# Tuning a nanobody against an antibiotic biosynthesis monooxygenase

This site on an antibiotic biosynthesis monooxygenase posed a problem of mixed chemistry. Its helices and loops placed aromatic and aliphatic side chains among charged groups, most of them acidic. A binder had to cover the greasy parts while compensating any polar groups it shielded from water.

Target sequence: MIARVWRGWTEPADADEYEAFVTETVFPDAKHEIADLESFEVLRRDAGGEVEFVTIARFASWDGVEAFAGEDHETAHVPDRAEELLARYEETVAHYEVRS

Starting nanobody (VHH): EVQLVESGGGVVQPGGSLRLSCAASGFTFSEYEMSWVRQAPGKGPEWVSSISRDGGSTLYADSVKGRFTISRDNSKNTLYLQMNSLRPEDTALYYCAKENFFKPGFHYSSQGTLVTVSS

Co-folded model of the target and the binder:
Amino acid sequence: MIARVWRGWTEPADADEYEAFVTETVFPDAKHEIADLESFEVLRRDAGGEVEFVTIARFASWDGVEAFAGEDHETAHVPDRAEELLARYEETVAHYEVRS
Amino acid sequence: EVQLVESGGGVVQPGGSLRLSCAASGFTFSEYEMSWVRQAPGKGPEWVSSISRDGGSTLYADSVKGRFTISRDNSKNTLYLQMNSLRPEDTALYYCAKENFFKPGFHYSSQGTLVTVSS
């Protein structure tokens, strides 16, 4: 099992809209499209004038990661709506082997 | 699964008109940019037009500007292409395409709808 972990930050005023987009559109559509997407979590905290989000998507295999993010899966490709809402974000995405 | 089903193609004489439709399912249609792409026999794919998720912004290839109009109805999950003043060089298989959120490029249907412009 592979965990794909990514961080982004919003202004406080944009945080609720970003959260709704990710939880109600992005991951439900991805889960509907990609059988190997097992689960996802969206974590949120206040971070000194910004709101930090961590997304954790779990895939059964690397095939699922490539179906989701393409062959260049370490580069962050950001939907236009997310880019409008995010103040900043990681340009790369970390992948981890799940051990437990 | 993402499904995109085109219809409205056919045979028409030069100067004629056709309206293409694309029925979409398996994703939140109103949240995605949509495009029309065409492929003429023996040619590579050619981008035709794109429309923003709310329909407020449209772009056209120079070859179709002023003749083609892209539109969408988010309440019906349907994309449209009105094609006027058709020319023989518009003959192609037309596909609707959905933007990908997390990888480059577009998701295309496998079928498309055939437009033939001939006298």
């Amino acid at each position: 099992m592979i965990a794909r972990v990514w961080r982004g930050w919003t202004e406080p005023a944009d945080a609720d809209e970003y959260e709704a987009f990710v939880t109600e559109t992005v991951f439900p559509d991805a889960k509907h499209e990609i059988a190997d997407l097992e689960s996802f979590e969206v974590l949120r905290r206040d971070a000194g004038g910004e709101v930090e989000f961590v997304t954790i998507a779990r895939f059964a295999s690397w095939d699922g990661v490539e179906a989701f993010a393409g062959e260049d899966h370490e580069t962050a490709h950001v939907p236009d709506r997310a880019e409008e809402l995010l103040a900043r974000y990681e340009e790369t995405v970390a992948h981890y082997e799940v051990r437990s | 699964e993402v499904q995109l089903v085109e219809s409205g193609g056919g045979v028409v004489q030069p100067g004629g008109s056709l309206r293409l439709s694309c029925a979409a399912s398996g994703f939140t249609f109103s949240e995605y940019e949509m495009s029309w792409v065409r492929q003429a026999p023996g040619k590579g794919p050619e981008w035709v037009s794109s429309i923003s998720r709310d329909g407020g912004s449209t772009l056209y290839a120079d070859s179709v500007k002023g003749r083609f109009t892209i539109s969408r109805d988010n309440s019906k999950n349907t994309l449209y292409l009105q094609m006027n003043s058709l020319r023989p060089e518009d003959t192609a298989l037309y596909y609707c395409a959905k933007e990908n959120f997390f990888k480059p490029g577009f998701h295309y249907s496998s079928q498309g709808t055939l437009v033939t412009v001939s006298s």

All structures and outcomes here were predicted by computation, and none was measured. Numbering runs sequentially along each chain and follows no antibody scheme. Every swap was in the binder, and each mutant was compared with the parent sequence, meaning the best design at that point.

## 1. T28→I, E33→L and K103→F

Together, T28→I, E33→L and K103→F lowered predicted affinity sharply. Binder T28 had hydrogen-bonded to target D29, and binder K103 to the backbone of target A67, while binder E33 had sat near the like charge of target D80. The mutant could not be placed reliably, so any benefit from removing that repulsion was hidden.

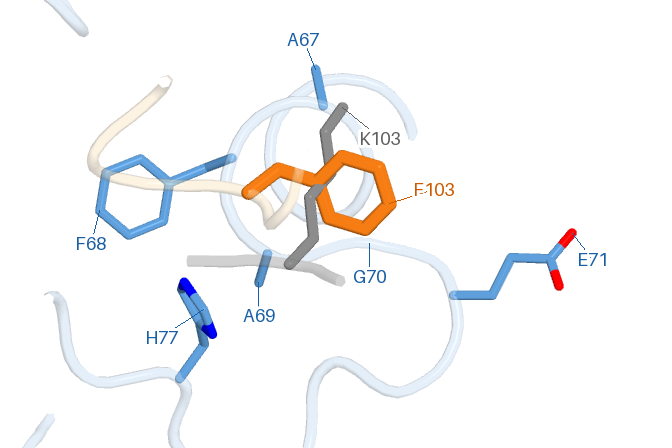
The K103→F swap beside target A67, F68, A69 and G70, with the old side chain gray, the new one orange and target residues blue. Throughout, dashed lines are the polar contacts of just the one model drawn; the discussion ignores those that don't recur across predictions.

## 2. R53→K

R53→K was computed to be strongly unfavorable. The arginine had formed a salt bridge with target E84 and lain against target R81 despite their shared charge. Lysine kept the charge but gave no dependable binding geometry, suggesting that arginine's reach or flat guanidinium group had mattered.

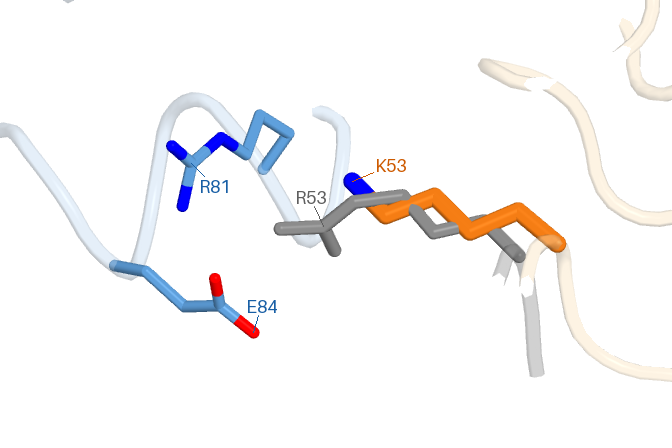
The R53→K swap with target R81 and E84.

## 3. F27→Y, Y32→E and P104→N

The mutant carrying F27→Y, Y32→E and P104→N was a far poorer predicted binder. Binder F27 and Y32 had rested against target D29, the tyrosine also hydrogen-bonding to it, and binder P104 had contacted target H77. Putting a carboxylate beside D29 was a plausible cause, but three swaps and an uncertain structure left that unproven.

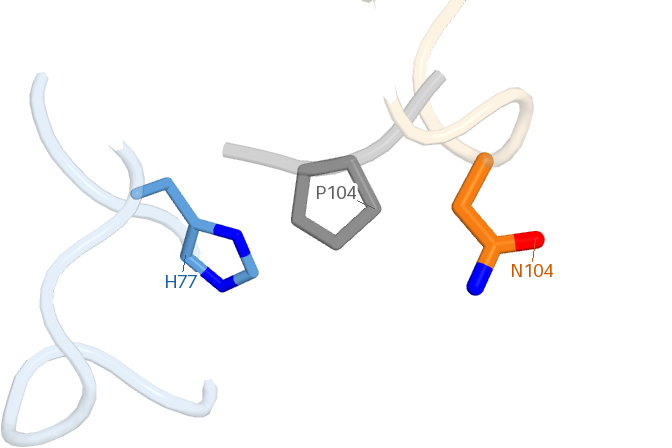
The P104→N swap near target H77, with the mutant overlaid on the parent's pose.

## 4. R53→W

Predicted affinity increased with R53→W, which entered the parent sequence. Tryptophan kept the packing against target R81 and replaced the salt bridge to target E84 with a hydrogen bond. Binder E99 also gained a hydrogen bond to the backbone of target D80.

Taken with the lysine result, this suggested that the position favored a broad, flat group, which the indole supplied without repelling R81.

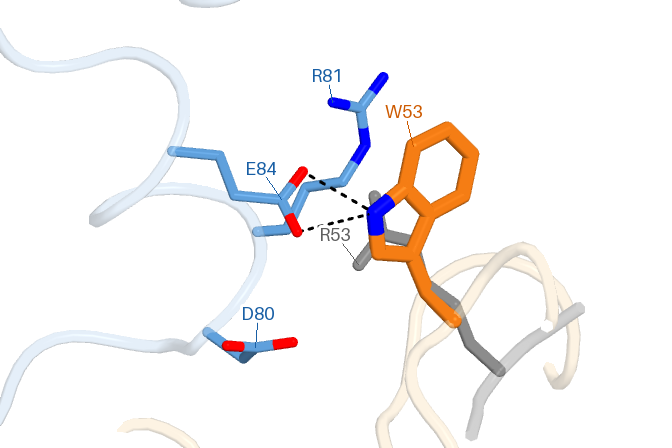
The R53→W swap among target D80, R81 and E84.

## 5. F102→T

F102→T brought a predicted gain and was carried forward. Phenylalanine had contacted target V26, F68 and P79. Threonine kept only F68 but hydrogen-bonded to its backbone, and binder K103 now packed against that residue too.

Elsewhere, binder T28 lost its packing with target T25, binder E31 its packing with target F21, and binder W53 its hydrogen bond to target E84. Satisfying a backbone polar group may have outweighed these losses.

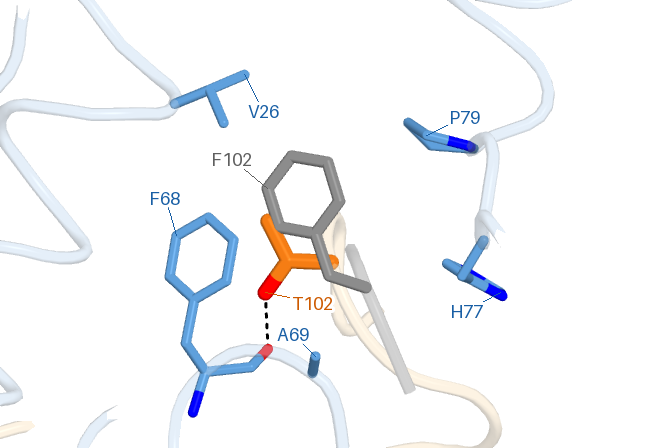
The F102→T swap with target V26, F68 and P79.

## 6. T28→Y

With T28→Y, predicted affinity decreased. Tyrosine packed against target T25 and D29 and preserved the backbone hydrogen bond to D29, but the bond from threonine's side chain disappeared. The phenolic hydroxyl probably sat too far out to replace it.

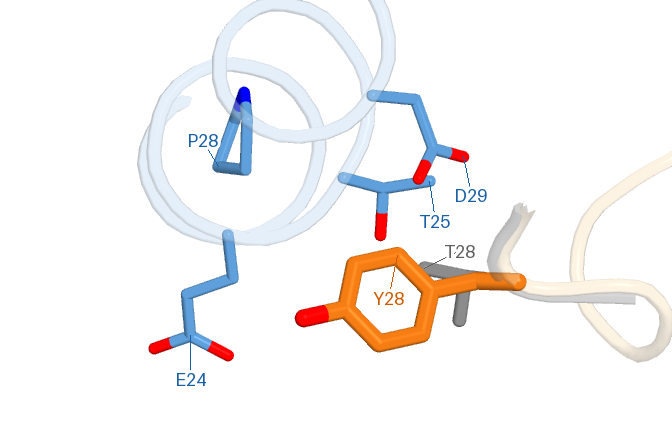
The T28→Y swap beside target T25 and D29.

## 7. T28→R, E99→V and K103→S

Combining T28→R, E99→V and K103→S produced a large predicted loss. Binder E99 had only grazed target P79 and D80, whereas binder T28 had bonded to target D29. Binder K103 had run along target F68, A69 and G70, with hydrogen bonds to target A67 and H77. Serine was probably too short to cover that stretch, though no trustworthy complex emerged and no swap could be singled out.

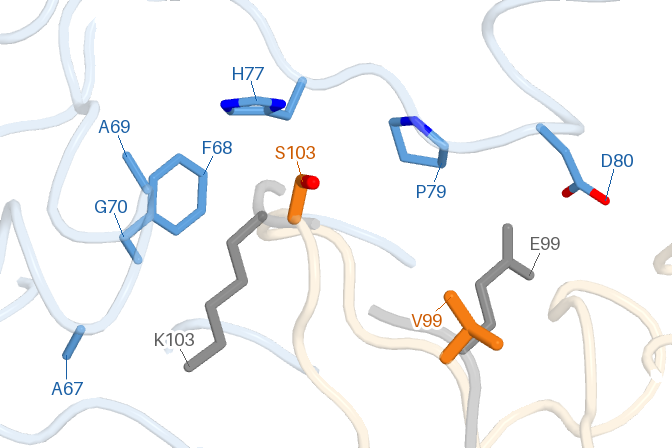
The K103→S and E99→V swaps with target A67 to G70, H77, P79 and D80.

## 8. F27→Y

On its own, F27→Y left predicted affinity essentially unchanged and was not kept. Either ring only brushed target D29, so the added hydroxyl apparently had little to do. This pointed toward the other swaps in mutant 3, although the parent sequence had since changed.

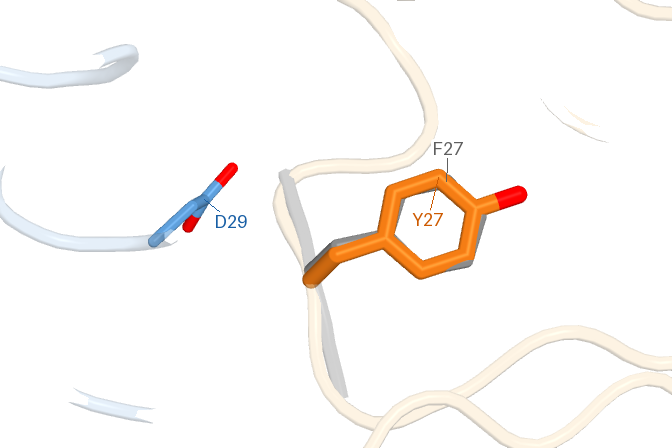
The F27→Y swap near target D29.

## 9. T28→S, T102→Y and P104→N

Predicted affinity was much lower with T28→S, T102→Y and P104→N. Serine lost the hydrogen bonding to target D29 despite retaining a hydroxyl. Tyrosine packed against target V26 and F68 but gave up the bond to the F68 backbone, and binder K103 lost its F68 packing. Asparagine exchanged proline's packing against target H77 for a hydrogen bond.

Contacts returned between binder E31, W53 and E99 and target F21, E84 and D80, respectively. They seemingly could not offset the losses, though the cost of each swap remained unknown.

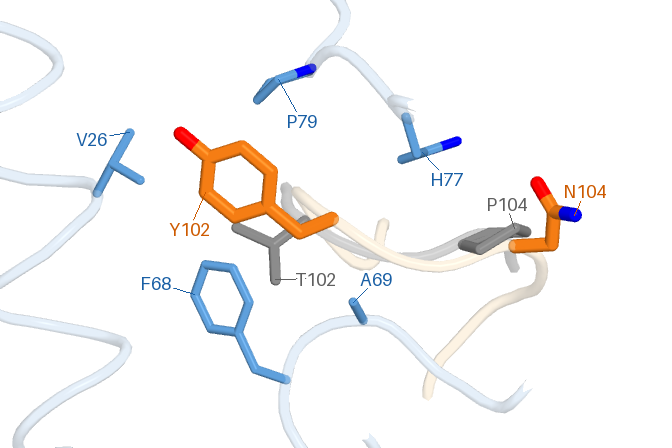
The T102→Y and P104→N swaps with target V26, F68 and H77.

## 10. F101→L

F101→L was computed to be about neutral, so the parent sequence kept phenylalanine. Leucine reached the same target residues, F21, V26 and P79, implying that this hydrophobic patch did not require an aromatic partner.

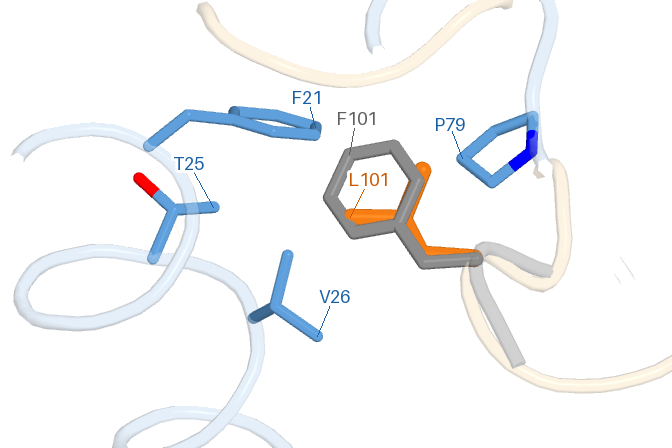
The F101→L swap among target F21, V26 and P79.

## 11. W53→R, F101→W and K103→F

The combination of W53→R, F101→W and K103→F was a much poorer predicted binder. Its placement was unreliable, so only the old contacts offered clues. It restored a positive charge where tryptophan had met target R81, enlarged the side chain facing target F21, V26 and P79, and removed the amine that could bond to target A67. Any of these could have contributed.

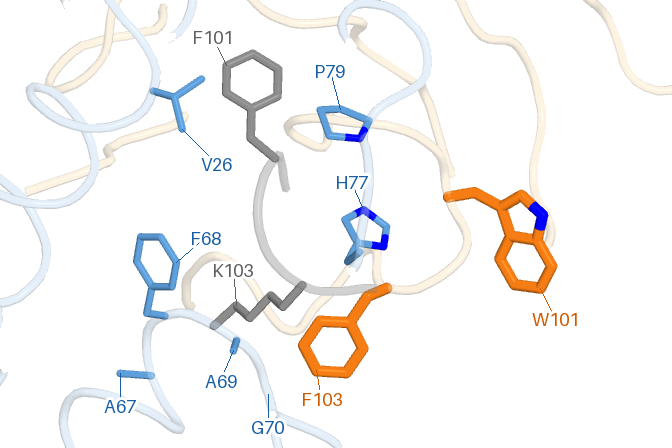
The K103→F and F101→W swaps overlaid on the parent's pose, with target V26, A67 to G70 and P79.

## 12. F101→R

Predicted affinity fell steeply with F101→R. Phenylalanine had covered target F21, V26 and P79, and the mutant yielded no credible docked arrangement. Since leucine had been tolerated, the likely problem was the cost of stripping water from a charged group against nonpolar side chains.

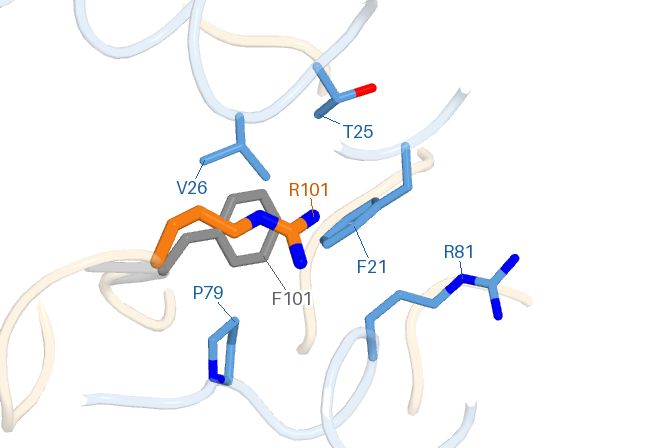
The F101→R swap with target F21, V26, P79 and R81.

## 13. G26→H

G26→H made no appreciable difference to predicted affinity and was left behind. Glycine and histidine both just skimmed target H32, consistent with a rim position that had room for a side chain but gained little from this one.

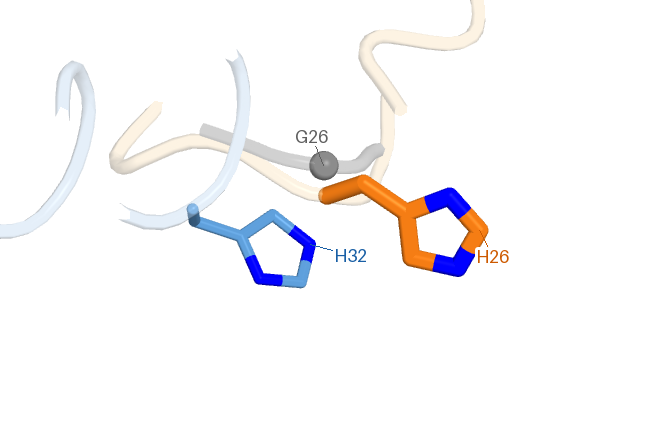
The G26→H swap near target H32.

## 14. E31→M, F101→L and H107→K

Jointly, E31→M, F101→L and H107→K were computed to be favorable, and all three joined the parent sequence. Methionine gave up glutamate's salt bridge with target R81 but packed against it, kept target T25 and added target F21. Lysine formed a salt bridge with target E33, which histidine had scarcely reached. Leucine held target F21 and P79 but lost V26, and binder N100 lost a backbone hydrogen bond to target H77.

Because F101→L alone had been neutral, the gain plausibly came from the methionine, the lysine or the combination.

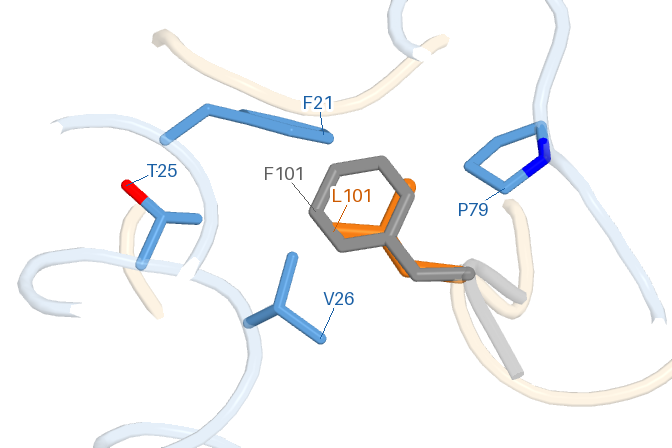
The F101→L swap beside target F21, T25, V26 and P79.

## 15. T28→I

T28→I resulted in a predicted loss. Isoleucine, branched like threonine but lacking its hydroxyl, kept only the backbone hydrogen bond to target D29. It added packing against target T25, and binder N100 regained its bond to target H77. As with tyrosine, extra contact apparently did not repay the missing side-chain hydrogen bond.

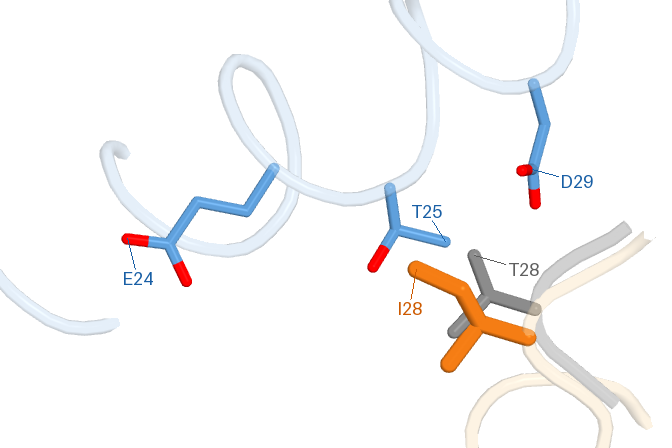
The T28→I swap with target E24, T25 and D29.

## 16. F27→W, N100→F and K107→E

Predicted affinity was lower after F27→W, N100→F and K107→E. Binder positions 27 and 100 remained only marginally in contact with target D29 and H77, respectively. Glutamate at 107 lost the salt bridge to target E33 and found no stable partner. That charge reversal was the likeliest explanation, although it was not tested alone.

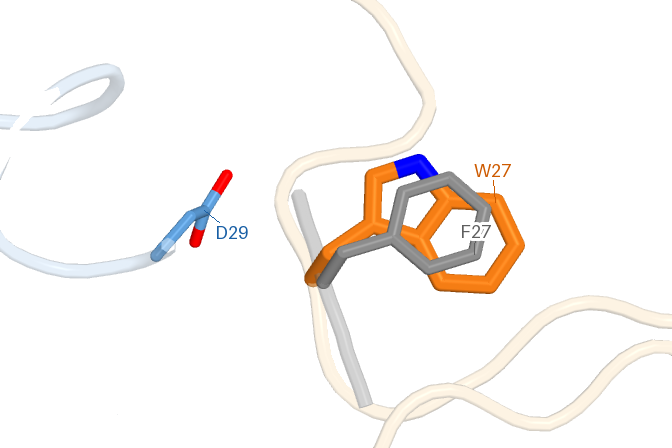
The F27→W swap near target D29.

## What the predictions favored

The best design came from mutant 14 and carried E31→M, R53→W, F101→L, F102→T and H107→K. It was a far better predicted binder than the start, with a confidently modelled interface.

Final sequence: EVQLVESGGGVVQPGGSLRLSCAASGFTFSMYEMSWVRQAPGKGPEWVSSISWDGGSTLYADSVKGRFTISRDNSKNTLYLQMNSLRPEDTALYYCAKENLTKPGFKYSSQGTLVTVSS

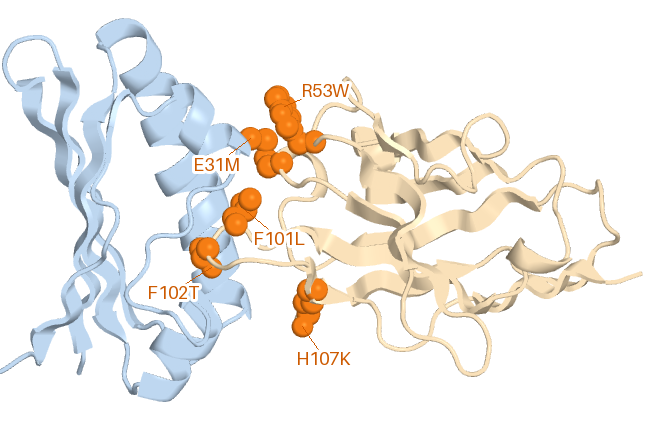
The final complex, with the target pale blue, the binder pale orange and side chains that differ from the start as orange spheres.

The predictions favored short, well-placed hydroxyls at binder T28, facing target D29, and binder T102, facing the target F68 backbone. They also favored leucine or phenylalanine at binder 101 against target F21 and P79, and a flat, neutral tryptophan at binder 53 against target R81. Methionine at binder 31 and a lysine at 107 paired with target E33 were supported only in combination.

Binder Y32 bonded to target D29, binder K103 spanned target A67 to G70, and binder P104 rested on target H77. All looked worth preserving, though each was changed only alongside other swaps. The clearest things to avoid were arginine at binder 101, lysine at 53, and trading the hydrogen bond at 28 for bulk. Acidic side chains facing target D29 or E33 were also suspect, while the single swaps at binder 26 and 27 offered no predicted benefit.